The target is a methyltransferase family protein from Actinomycetota: MGQVAGGGREADLAAWYDRDAAGRSTRPIDPERVRRRQEFTDLLLAEGRRRVLEVGTGPGLDAVAFTGAGLDVSGVDLSAAHVALCRAAGVDAHVAPVRALPFADATCDAGWTMSTLLHVPDAELDQALAEIRRVLRPGALLAVGTWCGADVEGPLTLDSFYPPRFFSLRSPARMVELLGRHGEVARSETWPAGDRPDGRYQWVLLRLPGG

The starting design is a helical minibinder of 94 residues: GSSDEDDAEDLRLQEEYAAQIRALVAQMRAAKAAGDEEEIERLFDQIIELLKKLKATAKKNPALIDMYIFFLFEMIIGEFGDENIKRKVKEFYR

Co-folded model of the target and the binder:
Amino acid sequence: MGQVAGGGREADLAAWYDRDAAGRSTRPIDPERVRRRQEFTDLLLAEGRRRVLEVGTGPGLDAVAFTGAGLDVSGVDLSAAHVALCRAAGVDAHVAPVRALPFADATCDAGWTMSTLLHVPDAELDQALAEIRRVLRPGALLAVGTWCGADVEGPLTLDSFYPPRFFSLRSPARMVELLGRHGEVARSETWPAGDRPDGRYQWVLLRLPGG
Amino acid sequence: GSSDEDDAEDLRLQEEYAAQIRALVAQMRAAKAAGDEEEIERLFDQIIELLKKLKATAKKNPALIDMYIFFLFEMIIGEFGDENIKRKVKEFYR
Repeated sequence: MGQVAGGGREADLAAWYDRDAAGRSTRPIDPERVRRRQEFTDLLLAEGRRRVLEVGTGPGLDAVAFTGAGLDVSGVDLSAAHVALCRAAGVDAHVAPVRALPFADATCDAGWTMSTLLHVPDAELDQALAEIRRVLRPGALLAVGTWCGADVEGPLTLDSFYPPRFFSLRSPARMVELLGRHGEVARSETWPAGDRPDGRYQWVLLRLPGG
Repeated sequence: GSSDEDDAEDLRLQEEYAAQIRALVAQMRAAKAAGDEEEIERLFDQIIELLKKLKATAKKNPALIDMYIFFLFEMIIGEFGDENIKRKVKEFYR
């Protein structure tokens, strides 16, 4: 059975996001993220790519936008509540951890994962990325978004629900290094994000090796 | 280095302040359900004061404590956010 040591963290995350989804907080997506989503969508369509793996769908806002643009989304999230919201919106979503995606090898042309790999410890990140790569075709594009940090990780002691979520926040340079082990980093961009003066979000476009 | 007892006391205080902050967040949720905006603001002022104390304990783990505070503010703004709360968060970082 995959990564038994991480099961408690995944259960805690699922429970947290199930409770959060029940509260139904609505925040607009960061306009810079919306711009990158549109650029990614345009690139996929221009290159004839149709099938997108989304890891960490949340309630499905990105997946719905991809579907509306004519792309086919295969999604996963740890939260059953999130998956139910996705399915109600017509998205093909499944409850699964990133360490064990319920899809066959090389079935998707592209991947999109926003604010999700920050829940994966450094020690498990390569395995998570290898599982994403397994589902993606050779030469696929992978977009990764994450809050920037100072290379620290641990459970959020101040989290609003208990047990708390685990976070690993990486510096932009470290994230480029870690992702670069899995493909060519074509773009890496950061921008001010959130309501704090020093909050930043990083978006990385990775090109996987060809066949 | 040789202040392992001081480090343990700092970690203990961090845990105590974190527990108090979590309790205040729970009270903010109850106040929101009651429609009591004045109580939400009063409770958030108390959270700000506890966060200052929490930061003062972060001699060995400032980056970890900063991450905690960052995500606490993201959550509070997302759940309770109005212009007063956003302003107070900006002031905390001055």

The site centers on a target loop, L156 to Y162, beside a hydrophobic strand surface formed by W147, V152, F167 and L169. The binder's third helix lays M67, F70 and F71 on those strands and Y68 against the loop, which its first two helices also reach. Binder I77 and Y93 meet a second target loop, around D195 and R196.

All structures and outcomes here are computed predictions, not measurements. Each candidate makes swaps in the binder and is compared with the reference, the best design so far.

What does A63→D + E74→Q do in the third helix? It is predicted to be damaging. A63 only grazes target A150 and V152, while aspartate settles against A150. Glutamine at 74 rests on target W147, which the glutamate merely brushed. A new charge near nonpolar residues could be costly, as could losing one near target R27, but the pair leaves this unresolved.

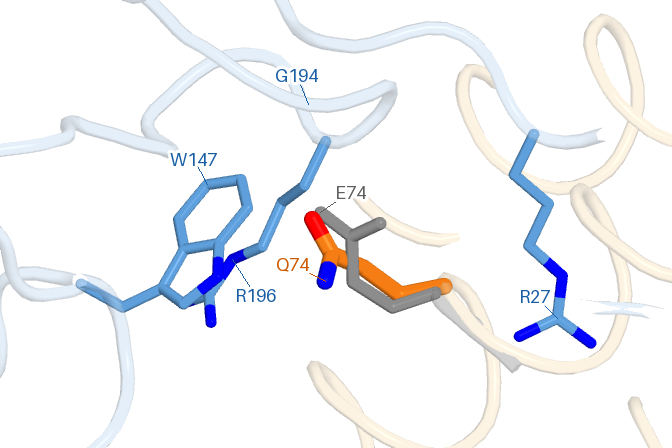
E74→Q beside target R27, W147, G194 and R196, with the old side chain in gray, the new one in orange and target residues in blue. Only one of the repeated predictions is pictured each time, with dashes for its possible hydrogen bonds; the text counts only contacts that most of the models share.

How does R22→S + L72→W fare? It comes out behind in the prediction. In the first helix, serine gives up the arginine's hydrogen bond to the target T157 backbone. In the third, tryptophan keeps contact with target L158 and adds a hydrogen bond to S160, but binder I21, Y68 and M75 each lose some contact with that loop. The large ring may be crowding its neighbors.

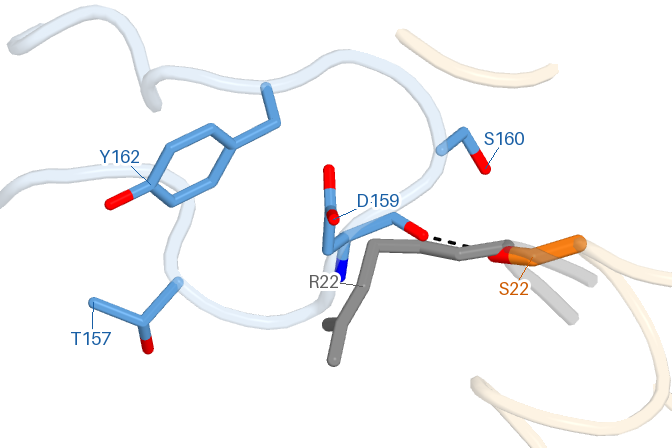
R22→S with target T157, D159, S160 and Y162.

What about A63→L + E74→Q? This pair is predicted to be severely damaging, and no reliable bound arrangement emerges, so there are no new contacts to read. It differs from the first candidate only at position 63, which suggests that leucine fits near target A150 and V152 even less well than aspartate, at least alongside Q74.

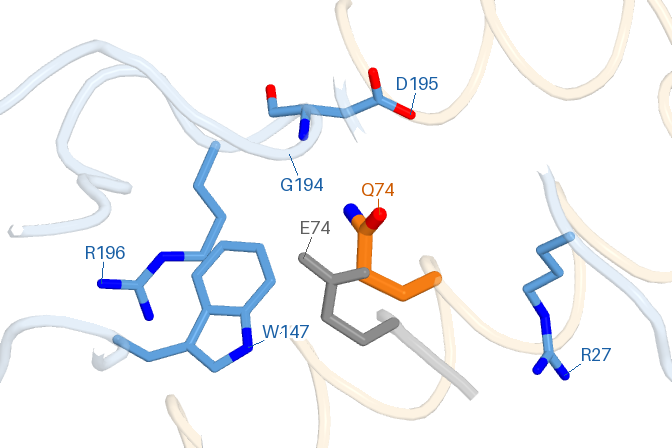
E74→Q among target R27, W147 and G194 to R196.

Where does L51→F + Y68→F land? Far behind the reference in the prediction. Position 51, in the second helix, only skims target L158 with either side chain. F68 still lies along the target loop, but without the tyrosine hydroxyl it loses the hydrogen bonds to P155 and T157, and binder M67 slips off target L156. Unpaired polar groups may explain the drop, though F51 could also strain the binder's fold.

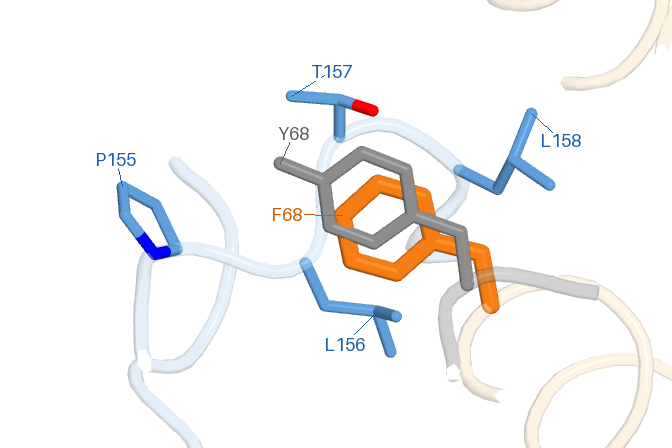
Y68→F against target P155, L156, T157 and L158.

And Y68→S on its own? It is predicted to be advantageous and becomes the reference. Serine gives up the bond to target P155, but still touches L156 and L158 and hydrogen bonds to the T157 backbone, a role binder R22 loses. Binder L64, I65 and L72 gain contacts with target V152, T157 and S160, respectively. A small side chain that keeps a hydroxyl probably lets the helix sit closer while still pairing with the loop.

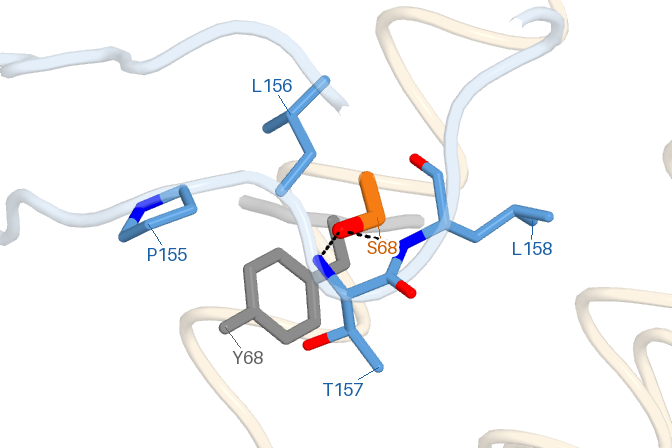
Y68→S beside the target stretch from P155 to L158.

What happens with I65→K + L72→K? The candidate falls far behind in the prediction, with no dependable placement on the target. In the reference, I65 rests on target T157, and L72 on L158 and S160. Burying charged lysines in those spots is likely to be expensive, although neither swap can be singled out.

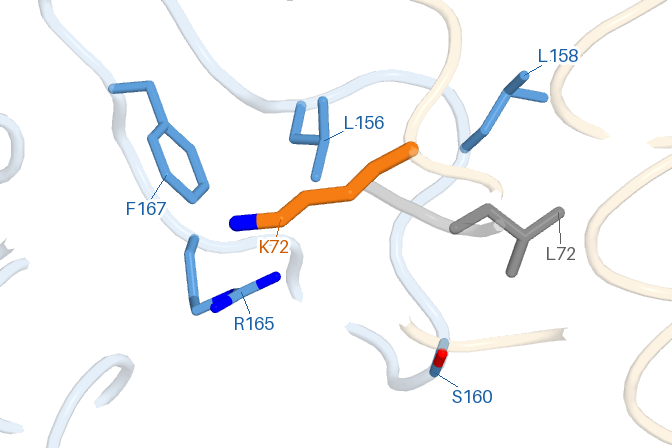
L72→K with target L156, L158, S160, R165 and F167.

Does I77→Y + G78→Y change things at the end of the third helix? It is predicted to be tolerated, and the reference stays. Y77 leans on target D195 as isoleucine did, and Y78 reaches target R27, which glycine hardly met. Binder L64 meanwhile loses target V152, so the extra surface may simply be offset.

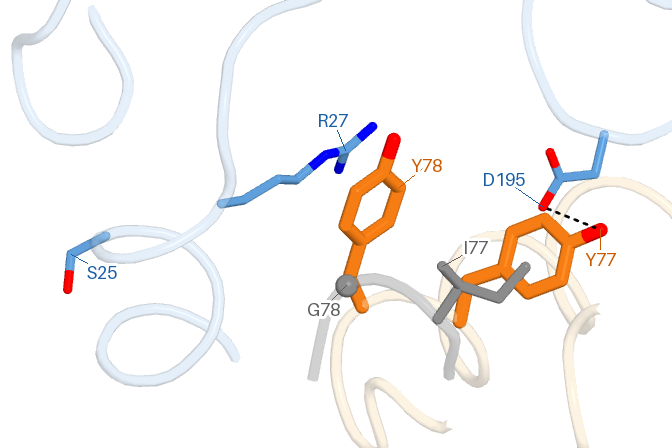
I77→Y + G78→Y near target S25, R27 and D195.

How about F70→Y + E79→D? The prediction puts it about level, and it is not kept. Y70 holds on to target W147 and R196 and adds G194, while the shorter acid at 79 withdraws from the like charge of target D20. The binder also shifts, trading contacts: its M67 gains target W147 but loses F167, and its F71 loses W147.

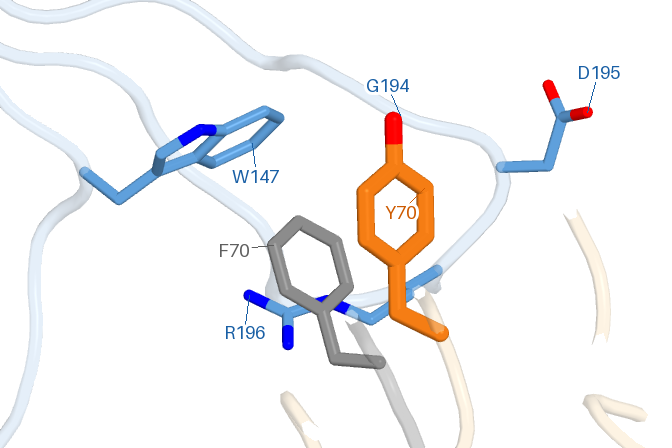
F70→Y with target W147, G194, D195 and R196.

What comes of I65→Y? It is predicted to be tolerated, without displacing the reference. Tyrosine makes less contact with target T157 than isoleucine did, and binder I21 and L72 come away from target L158, while binder E74 gains target G194. The contacts do not explain why those losses cost so little.

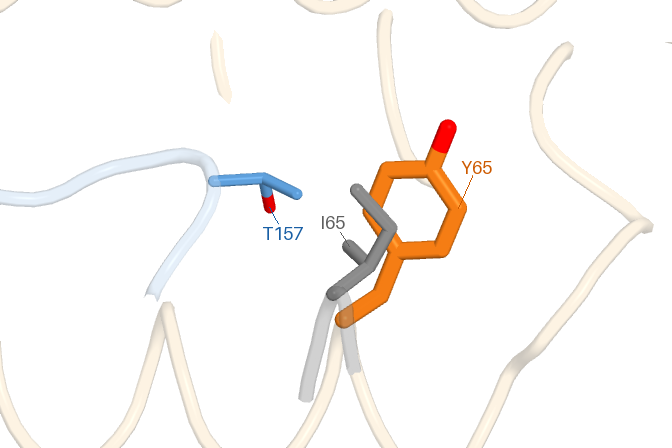
I65→Y next to target T157.

How does A63→D + S68→Y compare? It comes out behind in the prediction. Aspartate trades alanine's contact with target V152 for A150. The restored tyrosine recovers its bond to the target P155 backbone, but the contacts that binder L64, I65 and L72 gained with serine disappear. That fits the idea that bulk at 68 holds the helix away, though D63 may share the blame.

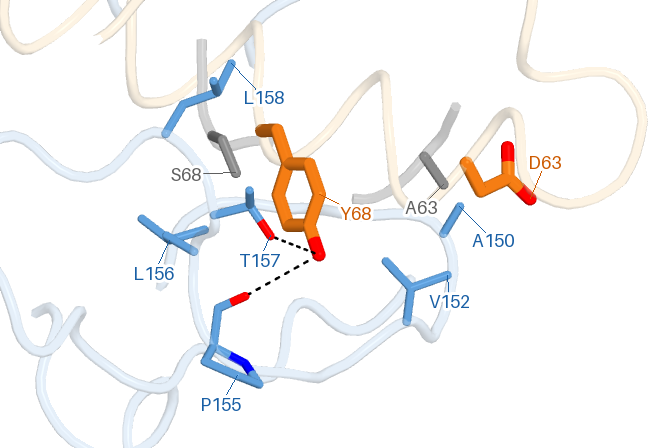
A63→D + S68→Y with target A150, V152 and P155 to L158.

What is the effect of A56→K + M75→D? The pair comes out ahead in the prediction, and both swaps carry forward. Position 56, in the second helix, has no lasting target contact before or after. D75 keeps methionine's contact with target W16, gives up S160 and forms salt bridges with target R24 and R165, despite the nearby acid D159. Backbone hydrogen bonds also appear from binder D75 to target R24 and from binder E74 to target R27. Better seating against this patch is a plausible reason, but the pair cannot show that the charge is responsible.

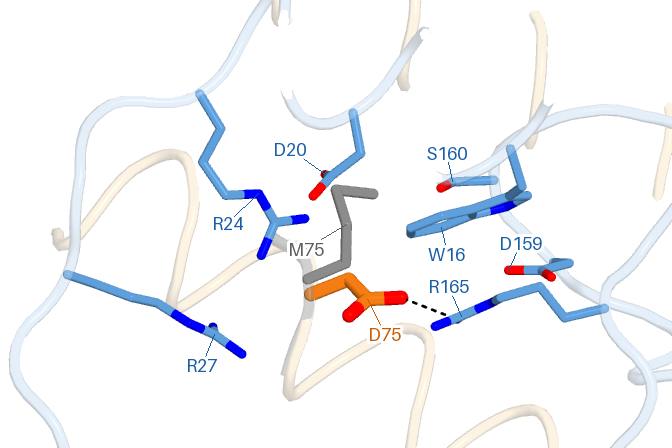
M75→D among target W16, R24, R27, D159 and R165.

Where does L64→N + I77→H leave the design? It is predicted to be advantageous and takes over as the reference. L64 simply rested on target G154, whereas asparagine hydrogen bonds to the backbone of target P155 and T157 and to the T157 side chain. Farther along the helix, histidine keeps the contact with target D195, adds a hydrogen bond to it and touches target R27. Both swaps offer polar partners to polar target groups, and either could account for the gain.

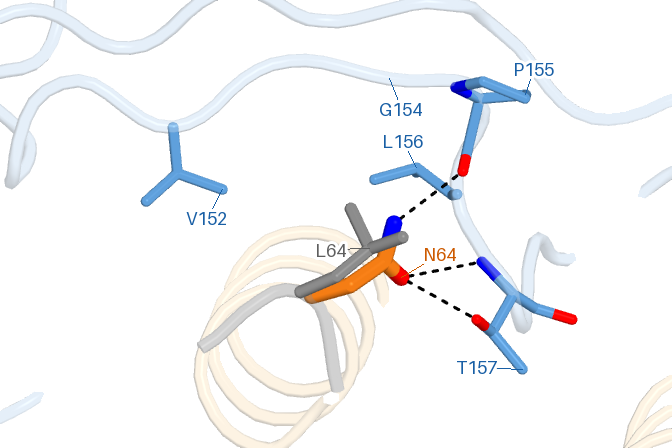
L64→N beside target V152 and G154 to T157.

Does A26→R + G78→Y make a difference? Little is predicted to change, so the reference stands. Like alanine, R26 in the first helix finds no steady partner on the target. Y78 lies against target S25, T26 and R27 and hydrogen bonds to the backbone there. As with the earlier tyrosine at 78, more contact at this edge brings no evident benefit.

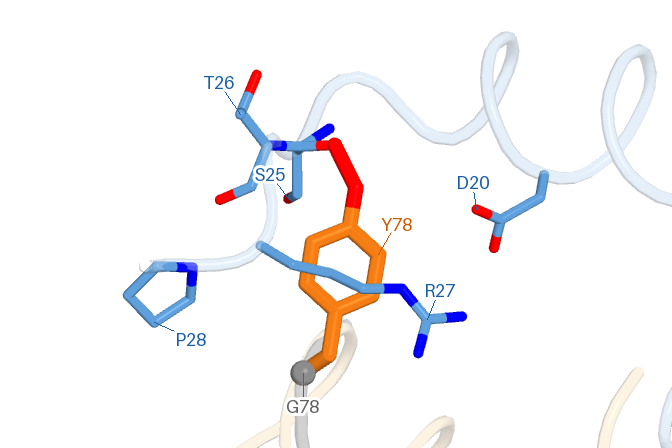
G78→Y with target D20 and S25 to P28.

What does the charge reversal R29→E do in the first helix? It is predicted to be tolerated, but is not adopted. Arginine lay against target F161, while glutamate forms a salt bridge with target R24. Binder R22 and L54 lose contacts with target D159 and L158, respectively, so this looks like an even exchange.

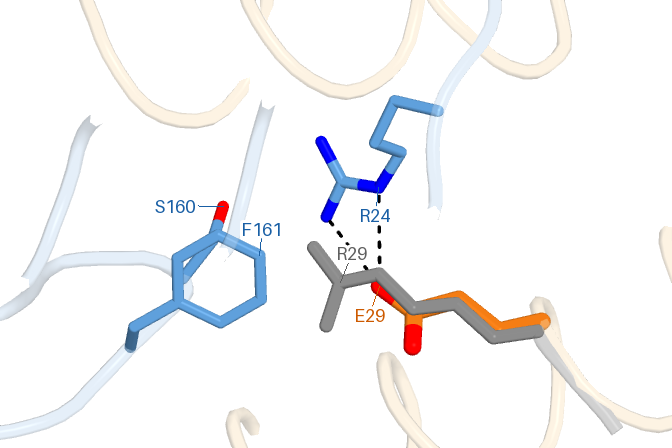
R29→E near target R24, S160 and F161.

And D75→F? It comes out roughly even in the prediction, and aspartate stays. Phenylalanine loses the salt bridge to target R165, but escapes the repulsion from D159 and covers target W16, S160 and F161. This mixed patch apparently accepts either an acid or an aromatic ring, so the salt bridge seems dispensable.

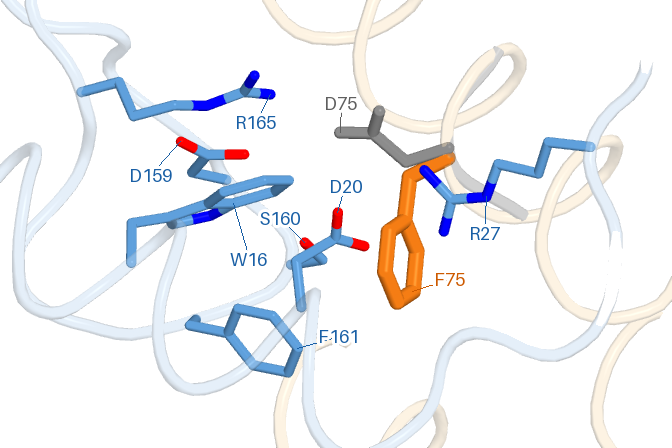
D75→F among target W16, D159, S160, F161 and R165.

How does R22→L turn out? It is predicted to be tolerated, leaving the reference unchanged. Leucine keeps the arginine's contacts with target S160, F161 and Y162 and drops the one with D159. Position 22 therefore seems to work here through its hydrocarbon portion more than its charge.

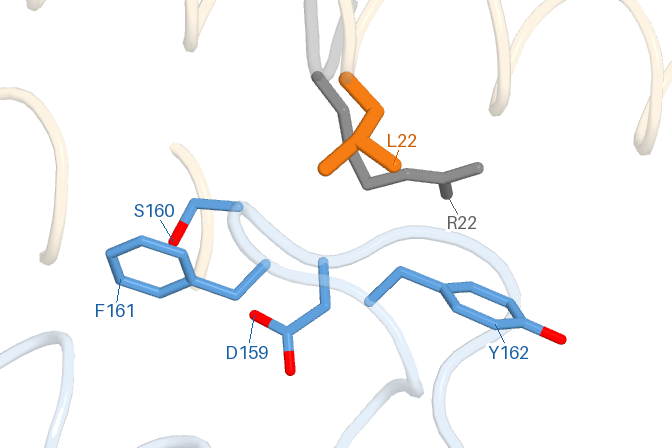
R22→L against target D159, S160, F161 and Y162.

What follows from L51→K? The swap is predicted to be damaging and is set aside. Leucine had only a glancing contact with target L158, and lysine has no steady one. The scattered changes elsewhere offer no clear explanation. L51 may instead help hold the binder's helices together, a job poorly suited to a charged side chain.

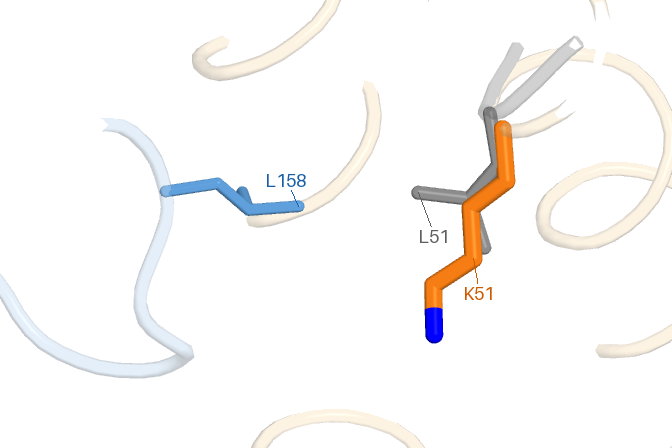
L51→K near target L158.

The best design overall carries A56→K + L64→N + Y68→S + M75→D + I77→H. It comes out far ahead of the start in the prediction, with a confidently modelled interface.

Its sequence is: GSSDEDDAEDLRLQEEYAAQIRALVAQMRAAKAAGDEEEIERLFDQIIELLKKLKKTAKKNPANIDMSIFFLFEDIHGEFGDENIKRKVKEFYR

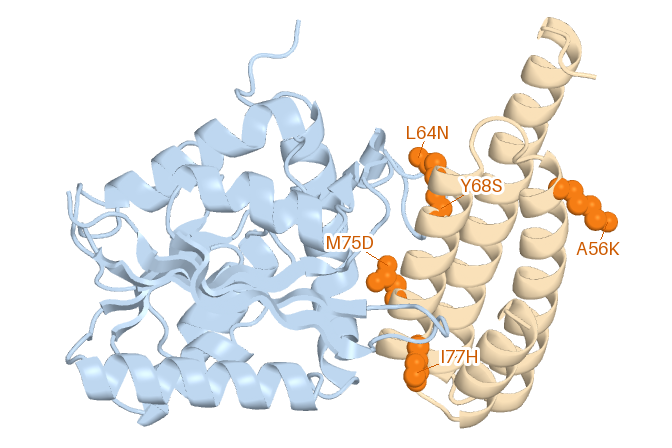
The whole final complex, with the target in pale blue, the binder in pale orange and side chains that differ from the start as orange spheres.

So what does this target want from a binder? The predictions favor a helix with a hydrophobic center and well-placed polar side chains around it. Binder M67, F70 and F71 cover target W147, F167 and L169, while A18, I21 and L54 surround target L158, and Y93 rests on target R196 and P197. Most of these positions are never varied, so their role is inferred from contacts.

Along target P155 to L158, the favored side chains are compact and able to hydrogen bond to backbone. Serine at binder position 68 has the clearest support. Asparagine at 64 is favored together with histidine at 77, which pairs with target D195. Elsewhere the binder has latitude: aspartate or phenylalanine at 75, arginine or leucine at 22, and either charge at 29, while tyrosine at 78 offers no apparent gain.

The predictions argue against lysine at binder position 51 and a bulky ring at 68. Larger residues at 63, glutamine at 74, lysines at 65 and 72, and serine at 22 with tryptophan at 72 also look best avoided, although those warnings rest on paired swaps.